The target, a four helix bundle sensory module for signal transduction from Pseudomonadota, posed a problem of mixed chemistry. Its site combined a strand edge, whose backbone offered hydrogen bonds, with hydrophobic side chains set among acidic and basic ones. A binder had to cover the oily surface while paying for any water it stripped from the polar groups nearby.

Target sequence: MKTFARWLRRNMLVPLLLVLGAGAAATIYQSMEIDALGYRQLQNAYKTGSSAFQARVAEAMQNGTVSRWERTALLRQYWSESHALAVELEVGEIAAERQALAALVGGQEGHS

The starting design was an 82-residue minibinder that met this site mainly through its second helix and second strand.

Starting sequence: SEEEKLRKRFRKKLIKQAKKHLKRLRKKAKARGEDEHLDENMARKWKNYVYVIDDAAEIAAQHGFEPEFTPKSDNTAVIHAV

Structure prediction before any mutation:
Amino acid sequence: MKTFARWLRRNMLVPLLLVLGAGAAATIYQSMEIDALGYRQLQNAYKTGSSAFQARVAEAMQNGTVSRWERTALLRQYWSESHALAVELEVGEIAAERQALAALVGGQEGHS
Amino acid sequence: SEEEKLRKRFRKKLIKQAKKHLKRLRKKAKARGEDEHLDENMARKWKNYVYVIDDAAEIAAQHGFEPEFTPKSDNTAVIHAV
């Protein structure tokens, strides 16, 4: 009985630690939001990108932030269409750059 | 793999080009007497370059396009396929 109780506590601790570890890994992955430079890259790409590319950027921004994986996929599509990638060495704070991208996505500049 | 070999080669090329550009920016800043926070500013620019270079090298290797780093101004550059 005591060996079973100790076994049960130990085995419940292990699944709990695995769940917490998986949750922490998922949280860390989600906290790997792109930096301010990444948002500036997407802003520049959005302004000159195709309608299909713009729609994919808008889809990525639905959650309010863009992950590192999403940015890489978006820039791959943009590069395959445009064959160029602009780099700005000085950018604003991440919140300002994120809001600027959100404004582009929500406002759509110009007529098609 | 062939793609990984290309990625490493393209990354090395882009890093050399970016180092050359930063060397010139450092010289210009010193010539203007802008020594305040110079090392911090160059380190920040370098960090931003490396971040973009890693992405560009990966994408270029996947598509088979040779990348080229072209400075546009003190604060902007373009990495494009040739």

All structures and outcomes here were computed rather than measured, with each judgement of binding resting on how a predicted interface scored. Every replacement was made in the binder, and each trial was compared with the running best.

## Trial 1: V52Q and I59M

On the binder's second helix, V52 lay against target L85 and V87, and I59 against target R76 and W79. With both replaced, the modelled interaction got stronger, and the pair was carried forward. Q52 touched target L37 and V87 and hydrogen-bonded to the backbone of E88, while M59 added target L75. Binder D55 also gained a hydrogen bond to target Q41. Longer reach probably helped, though neither replacement was tested alone.

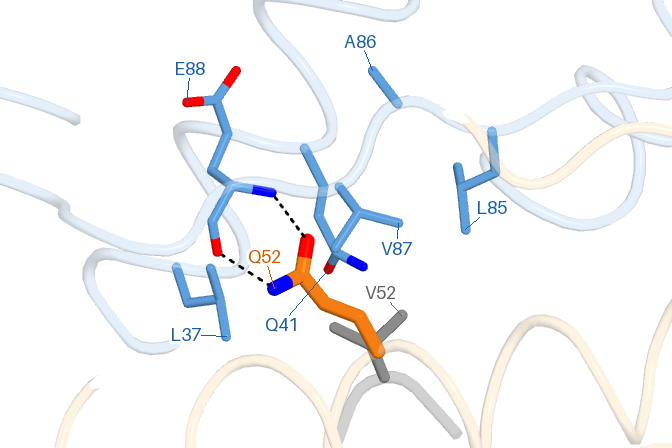
V52Q, with the old side chain gray, the new one orange, and target residues including L37, V87 and E88 blue. Dashes in these pictures mark polar contacts in a single prediction; only those that persist from model to model count as bonds in the text.

## Trial 2: D55N

Binder D55, on the same helix, held a salt bridge to target R71 and a hydrogen bond to Q41. The asparagine variant was less likely to bind, by the model, and was dropped. N55 only grazed those partners, and binder contacts with target R76 and S80 were lost too. Since asparagine nearly matches aspartate in shape, the missing charge was the likely cause.

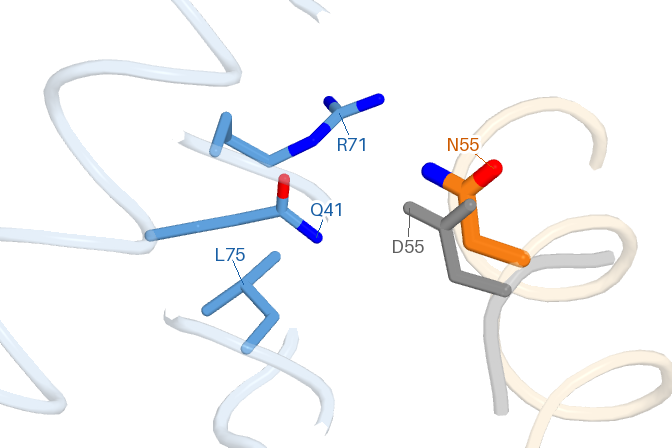
D55N beside target Q41, R71 and L75.

## Trial 3: D55W and A81H

Tryptophan replaced D55, the partner of target Q41 and R71, and histidine replaced strand residue A81, whose backbone paired with target H83. The modelled interaction weakened, so neither was kept. W55 rested on target L75 and L85, while H81 kept the backbone pairing and added contacts with H83. These gains apparently could not repay the lost polar bonds, although the two effects were not separated.

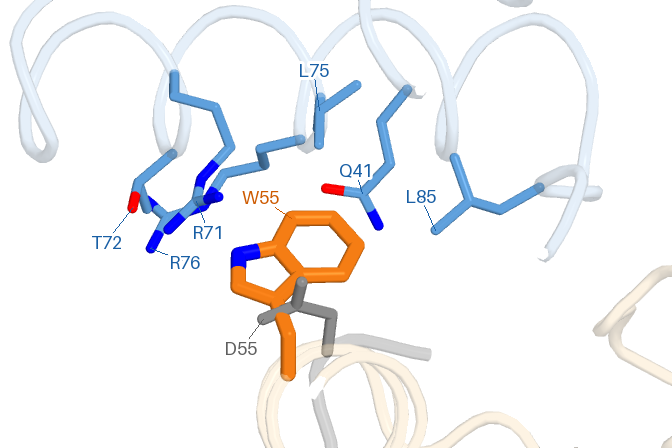
D55W among target Q41, R71, L75 and L85.

## Trial 4: Y51R and Q62E

On the binder helix, Y51 leaned on target L37, and Q62 scarcely reached target R76. By the model, the double replacement was more likely to bind, and it became the running best. R51 kept the L37 contact and formed a salt bridge with target D35, while E62 formed one with R76. Matching opposite charges plausibly explained the gain, but the share of each was unresolved.

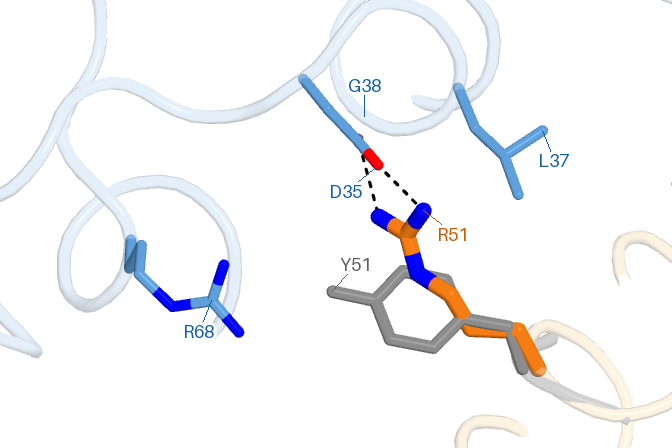
Y51R with target D35, L37, G38 and R68.

## Trial 5: R51W and Q52N

Binder R51 paired with target D35, Q52 reached target V87 and the E88 backbone, and both touched L37. Replacing them made the modelled interaction far weaker, and the running best stood. W51 retained only L37. N52 kept V87 but hydrogen-bonded to target Q41 in place of E88. Losing a salt bridge and a bond to the backbone together was probably too costly.

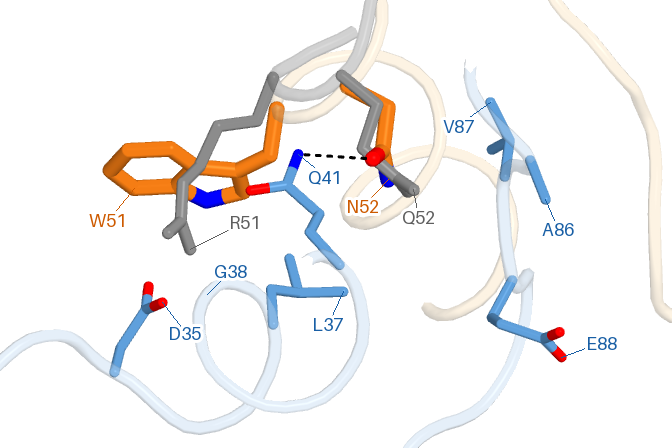
R51W and Q52N near target D35, L37, Q41, V87 and E88.

## Trial 6: D55N

Asparagine was tried again at binder D55, which still engaged target Q41 and R71, now in a design carrying R51 and E62. This variant was much less likely to bind, by the model, and was discarded. N55 again made only glancing contact, and binder N48 came off target L37. The added salt bridges elsewhere seemed unable to stand in for this one.

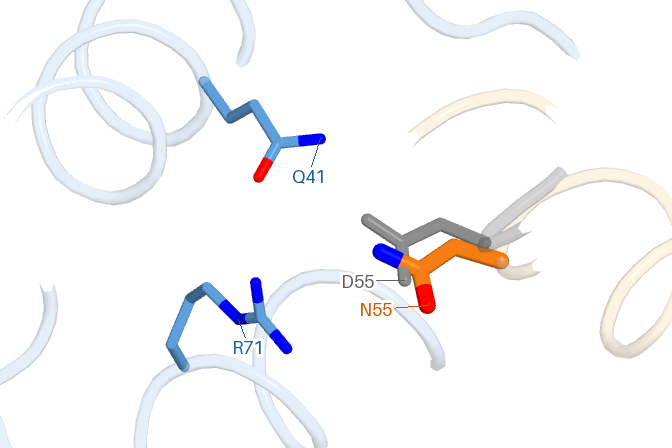
D55N facing target Q41 and R71.

## Trial 7: Q52S

Binder Q52 spanned target L37, V87 and the backbone of E88. With serine there the modelled interaction got weaker, so glutamine stayed. S52 touched only V87. Serine can form hydrogen bonds, but it was presumably too short to reach the target backbone.

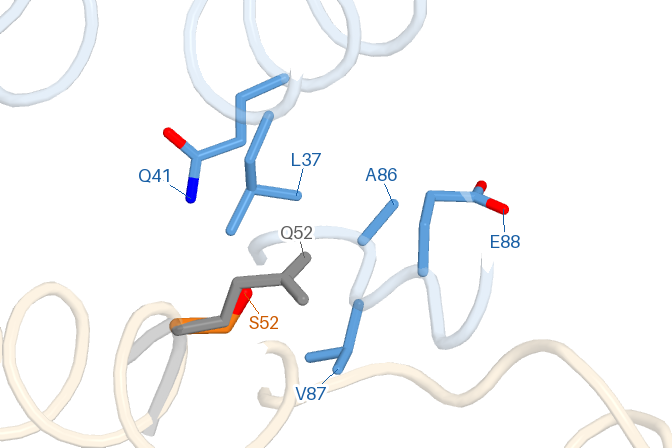
Q52S alongside target L37, V87 and E88.

## Trial 8: F65E

F65, in a binder loop after the second helix, rested against target H83. Glutamate made the design more likely to bind, by the model, and was retained. E65 still lay against H83 and now hydrogen-bonded to both it and target W79, while binder E62 settled against target R76. Histidine and tryptophan rings carry NH donors, which likely made a carboxylate a better partner than a phenyl ring.

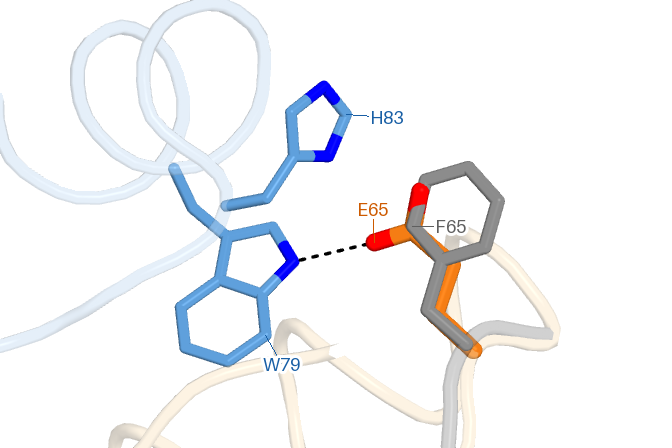
F65E next to target W79 and H83.

## Trial 9: Y49V

Y49 on the binder helix covered target V87 and L89. The modelled interaction strengthened with valine, which joined the running best. V49 touched only L89. Binder K45 lost its salt bridge to target E90, and N48 its packing against L89. These contacts did not explain the improvement.

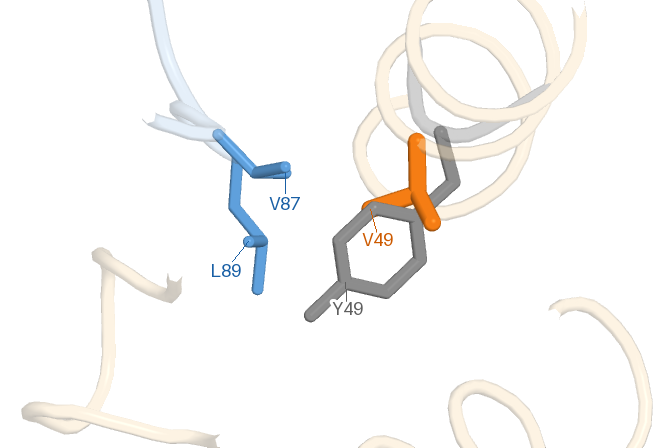
Y49V with target V87 and L89.

## Trial 10: R51K

Binder R51 formed a salt bridge to target D35 and lay along L37. Lysine left the modelled interaction about the same, and arginine remained. K51 reproduced both contacts, suggesting that either long, positively charged side chain could serve.

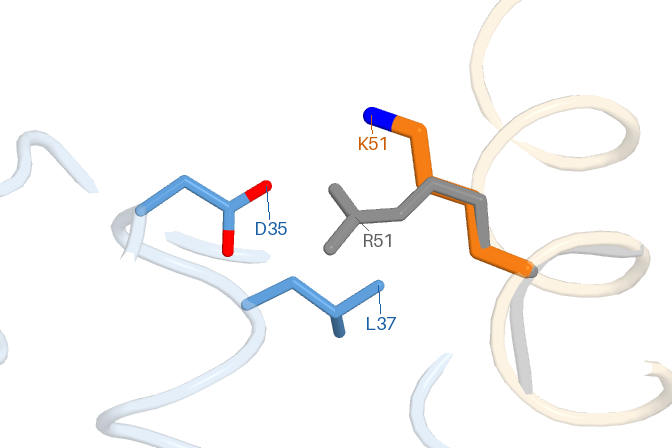
R51K beside target D35 and L37.

## Trial 11: E58R

This replacement reversed the charge of E58, a binder helix residue paired with target R76. By the model, the variant was about as likely to bind, and it was not adopted. R58 sat near the like charges of target R71 and R76. The tolerance may have reflected arginine's flexibility, or the fact that binder E62 still paired with R76.

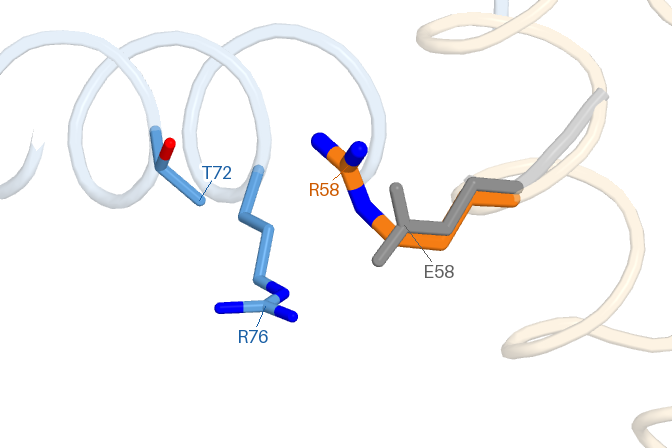
E58R near target T72 and R76.

## Trial 12: M59D and A81R

Binder M59 nestled among target L75, R76, W79 and L85, while A81 paired with the backbone of target H83. A far weaker modelled interaction followed, and both replacements were rejected. D59 kept only W79, from which binder A60 and H63 withdrew. R81 preserved the backbone pairing and added bonds to W79 and H83. A short, charged group in a largely hydrophobic patch was the likeliest problem, though R81 could have contributed.

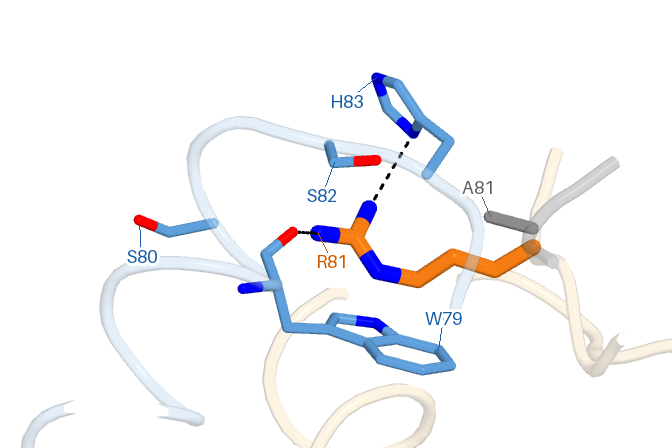
A81R with target W79, S80, S82 and H83.

## Trial 13: E58Q and A77V

Binder E58 bridged to target R76, and strand residue A77 paired with the backbone of target V87. Replacing both made little difference to the modelled interaction, so the running best held. Q58 had no lasting target contact. V77 kept the pairing and added packing on V87, but binder V49 and N75 lost contacts with target L89. Gains and losses may have cancelled, or each may have been small.

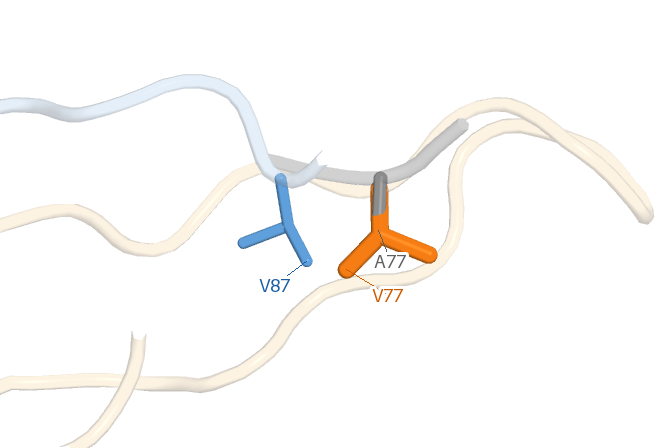
A77V opposite target V87.

## Trial 14: E62D and D74F

Binder E62 lay against target R76 in a salt bridge, while loop residue D74 just brushed target L89. The predicted likelihood of binding hardly moved, and neither replacement was kept. The shorter D62 lost steady contact, and F74 stayed at the fringe. The bridge from position 62 thus looked dispensable here, perhaps because binder E58 still held R76 and K45 regained target E90.

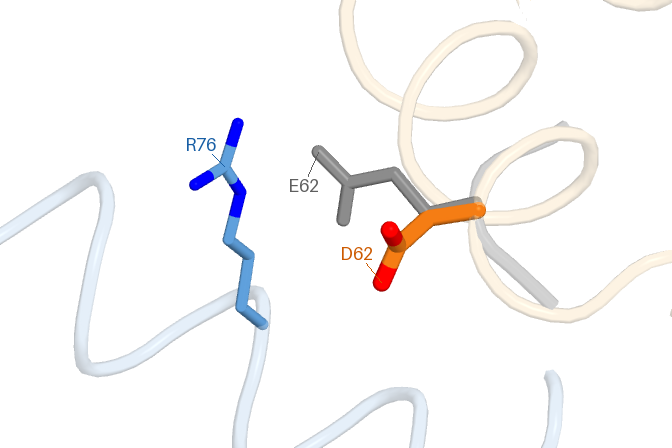
E62D beside target R76.

## Trial 15: R44K and Q52S

On the binder helix, R44 paired with target E90, and Q52 contacted target L37, V87 and E88. The modelled interaction stayed roughly level, and the variant was set aside. K44 lost the salt bridge, and S52 again touched only V87. However, binder K45 and N75 picked up target E90, and N48 packed against L89. Those contacts may have offset the cost that serine showed in trial 7, although the surrounding design had also changed.

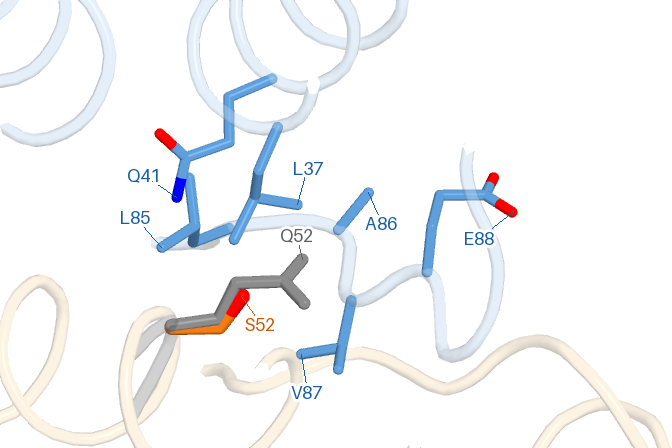
Q52S among target L37, Q41, V87 and E88.

## Trial 16: E58D

Binder E58, a partner of target R76, was shortened by one methylene group. Binding was about equally likely, by the model, and glutamate stayed. D58 made no persistent contact with the target. Together with the arginine and glutamine variants, this suggested that the bridge mattered little while binder E62 was present.

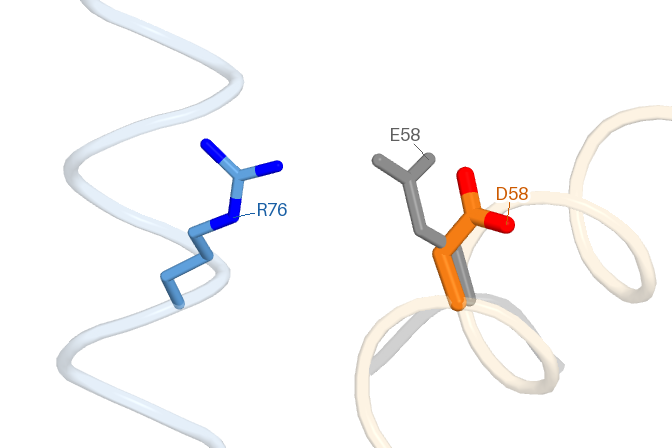
E58D with target R76.

## Trial 17: E65V and I79W

Binder E65 hydrogen-bonded to target W79 and H83. On the binder strand, I79 paired with the backbone of target L85 and touched V87. The model rated the double variant far less likely to bind, and it was dropped. V65 lost steady target contact, whereas the binder's new tryptophan kept isoleucine's contacts and added packing on L85. The lost hydrogen bonds, extra bulk on the strand, or both could have been responsible.

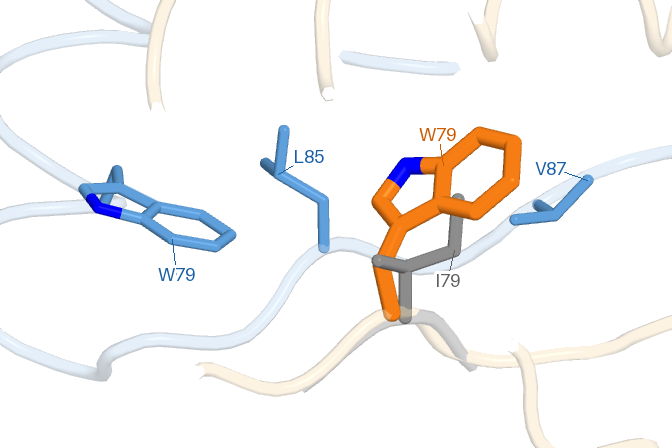
Binder I79W near target W79, L85 and V87.

## Trial 18: M59F

Binder M59 occupied the patch formed by target L75, R76, W79 and L85. The modelled interaction was essentially unchanged with phenylalanine, so methionine was kept. F59 held the same partners and also reached target T72. The patch seemed to accept either large hydrophobic side chain, without rewarding the added contact.

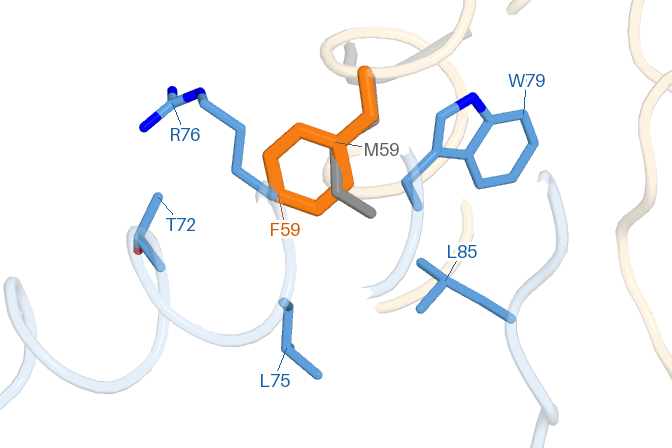
M59F amid target T72, L75, R76, W79 and L85.

## Trial 19: R44K and R51K

Lysines replaced binder R44, paired with target E90, and R51, which contacted target D35 and L37. By the model, the result was about as likely to bind as the running best, which stood. K51 preserved its contacts. K44 had no steady partner, but binder K45 took up the bridge to E90, possibly compensating.

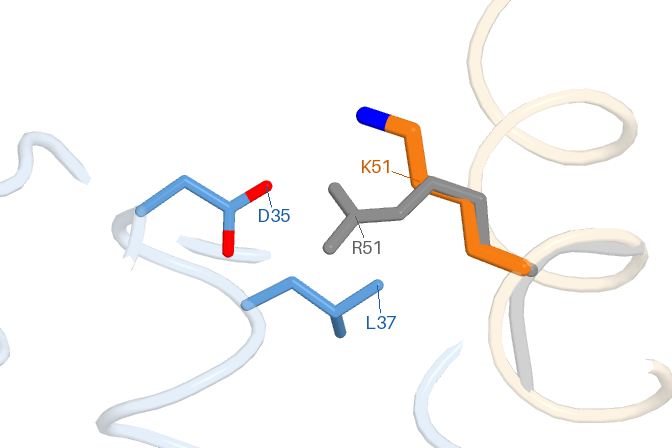
R51K facing target D35 and L37.

## What the predictions favored

The best design overall came from trial 9 and carried Y49V, Y51R, V52Q, I59M, Q62E and F65E. By the model, it was far more likely to bind than the start, and its interface was predicted with confidence.

Final sequence: SEEEKLRKRFRKKLIKQAKKHLKRLRKKAKARGEDEHLDENMARKWKNVVRQIDDAAEMAAEHGEEPEFTPKSDNTAVIHAV

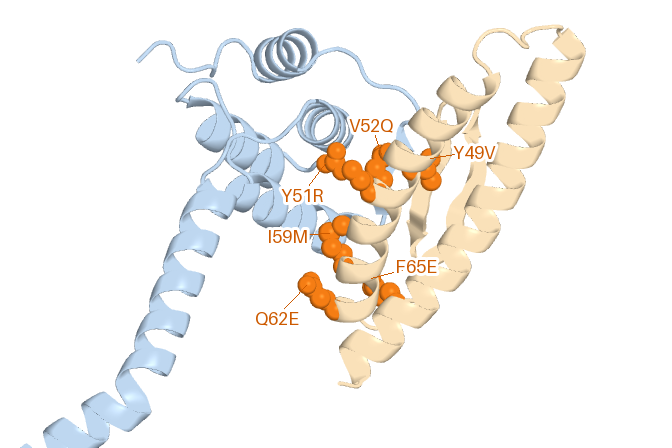
The final complex, with the target pale blue, the binder pale orange, and side chains that differ from the start as orange spheres.

The favored design paired the backbone of binder N75, A77, I79 and A81 with target L89, V87, L85 and H83, and laid a helix alongside. On that helix, the predictions favored aspartate at 55 for target R71 and Q41, and methionine or phenylalanine at 59 for the patch around target L75 and W79. They also favored arginine or lysine at 51 for target D35 and, less consistently, glutamine at 52 to reach the target's E88 backbone. In the loop, glutamate at 65 suited target W79 and H83. Valine did better than tyrosine at 49, for no evident reason.

Salt bridges from binder positions 44, 58 and 62 could each be given up when a neighbor engaged the same target residue. The predictions argued most directly against removing the charge at 55. From paired replacements, they also cautioned against aspartate at 59 with arginine at 81, tryptophan at 51 with asparagine at 52, and valine at 65 with tryptophan at 79.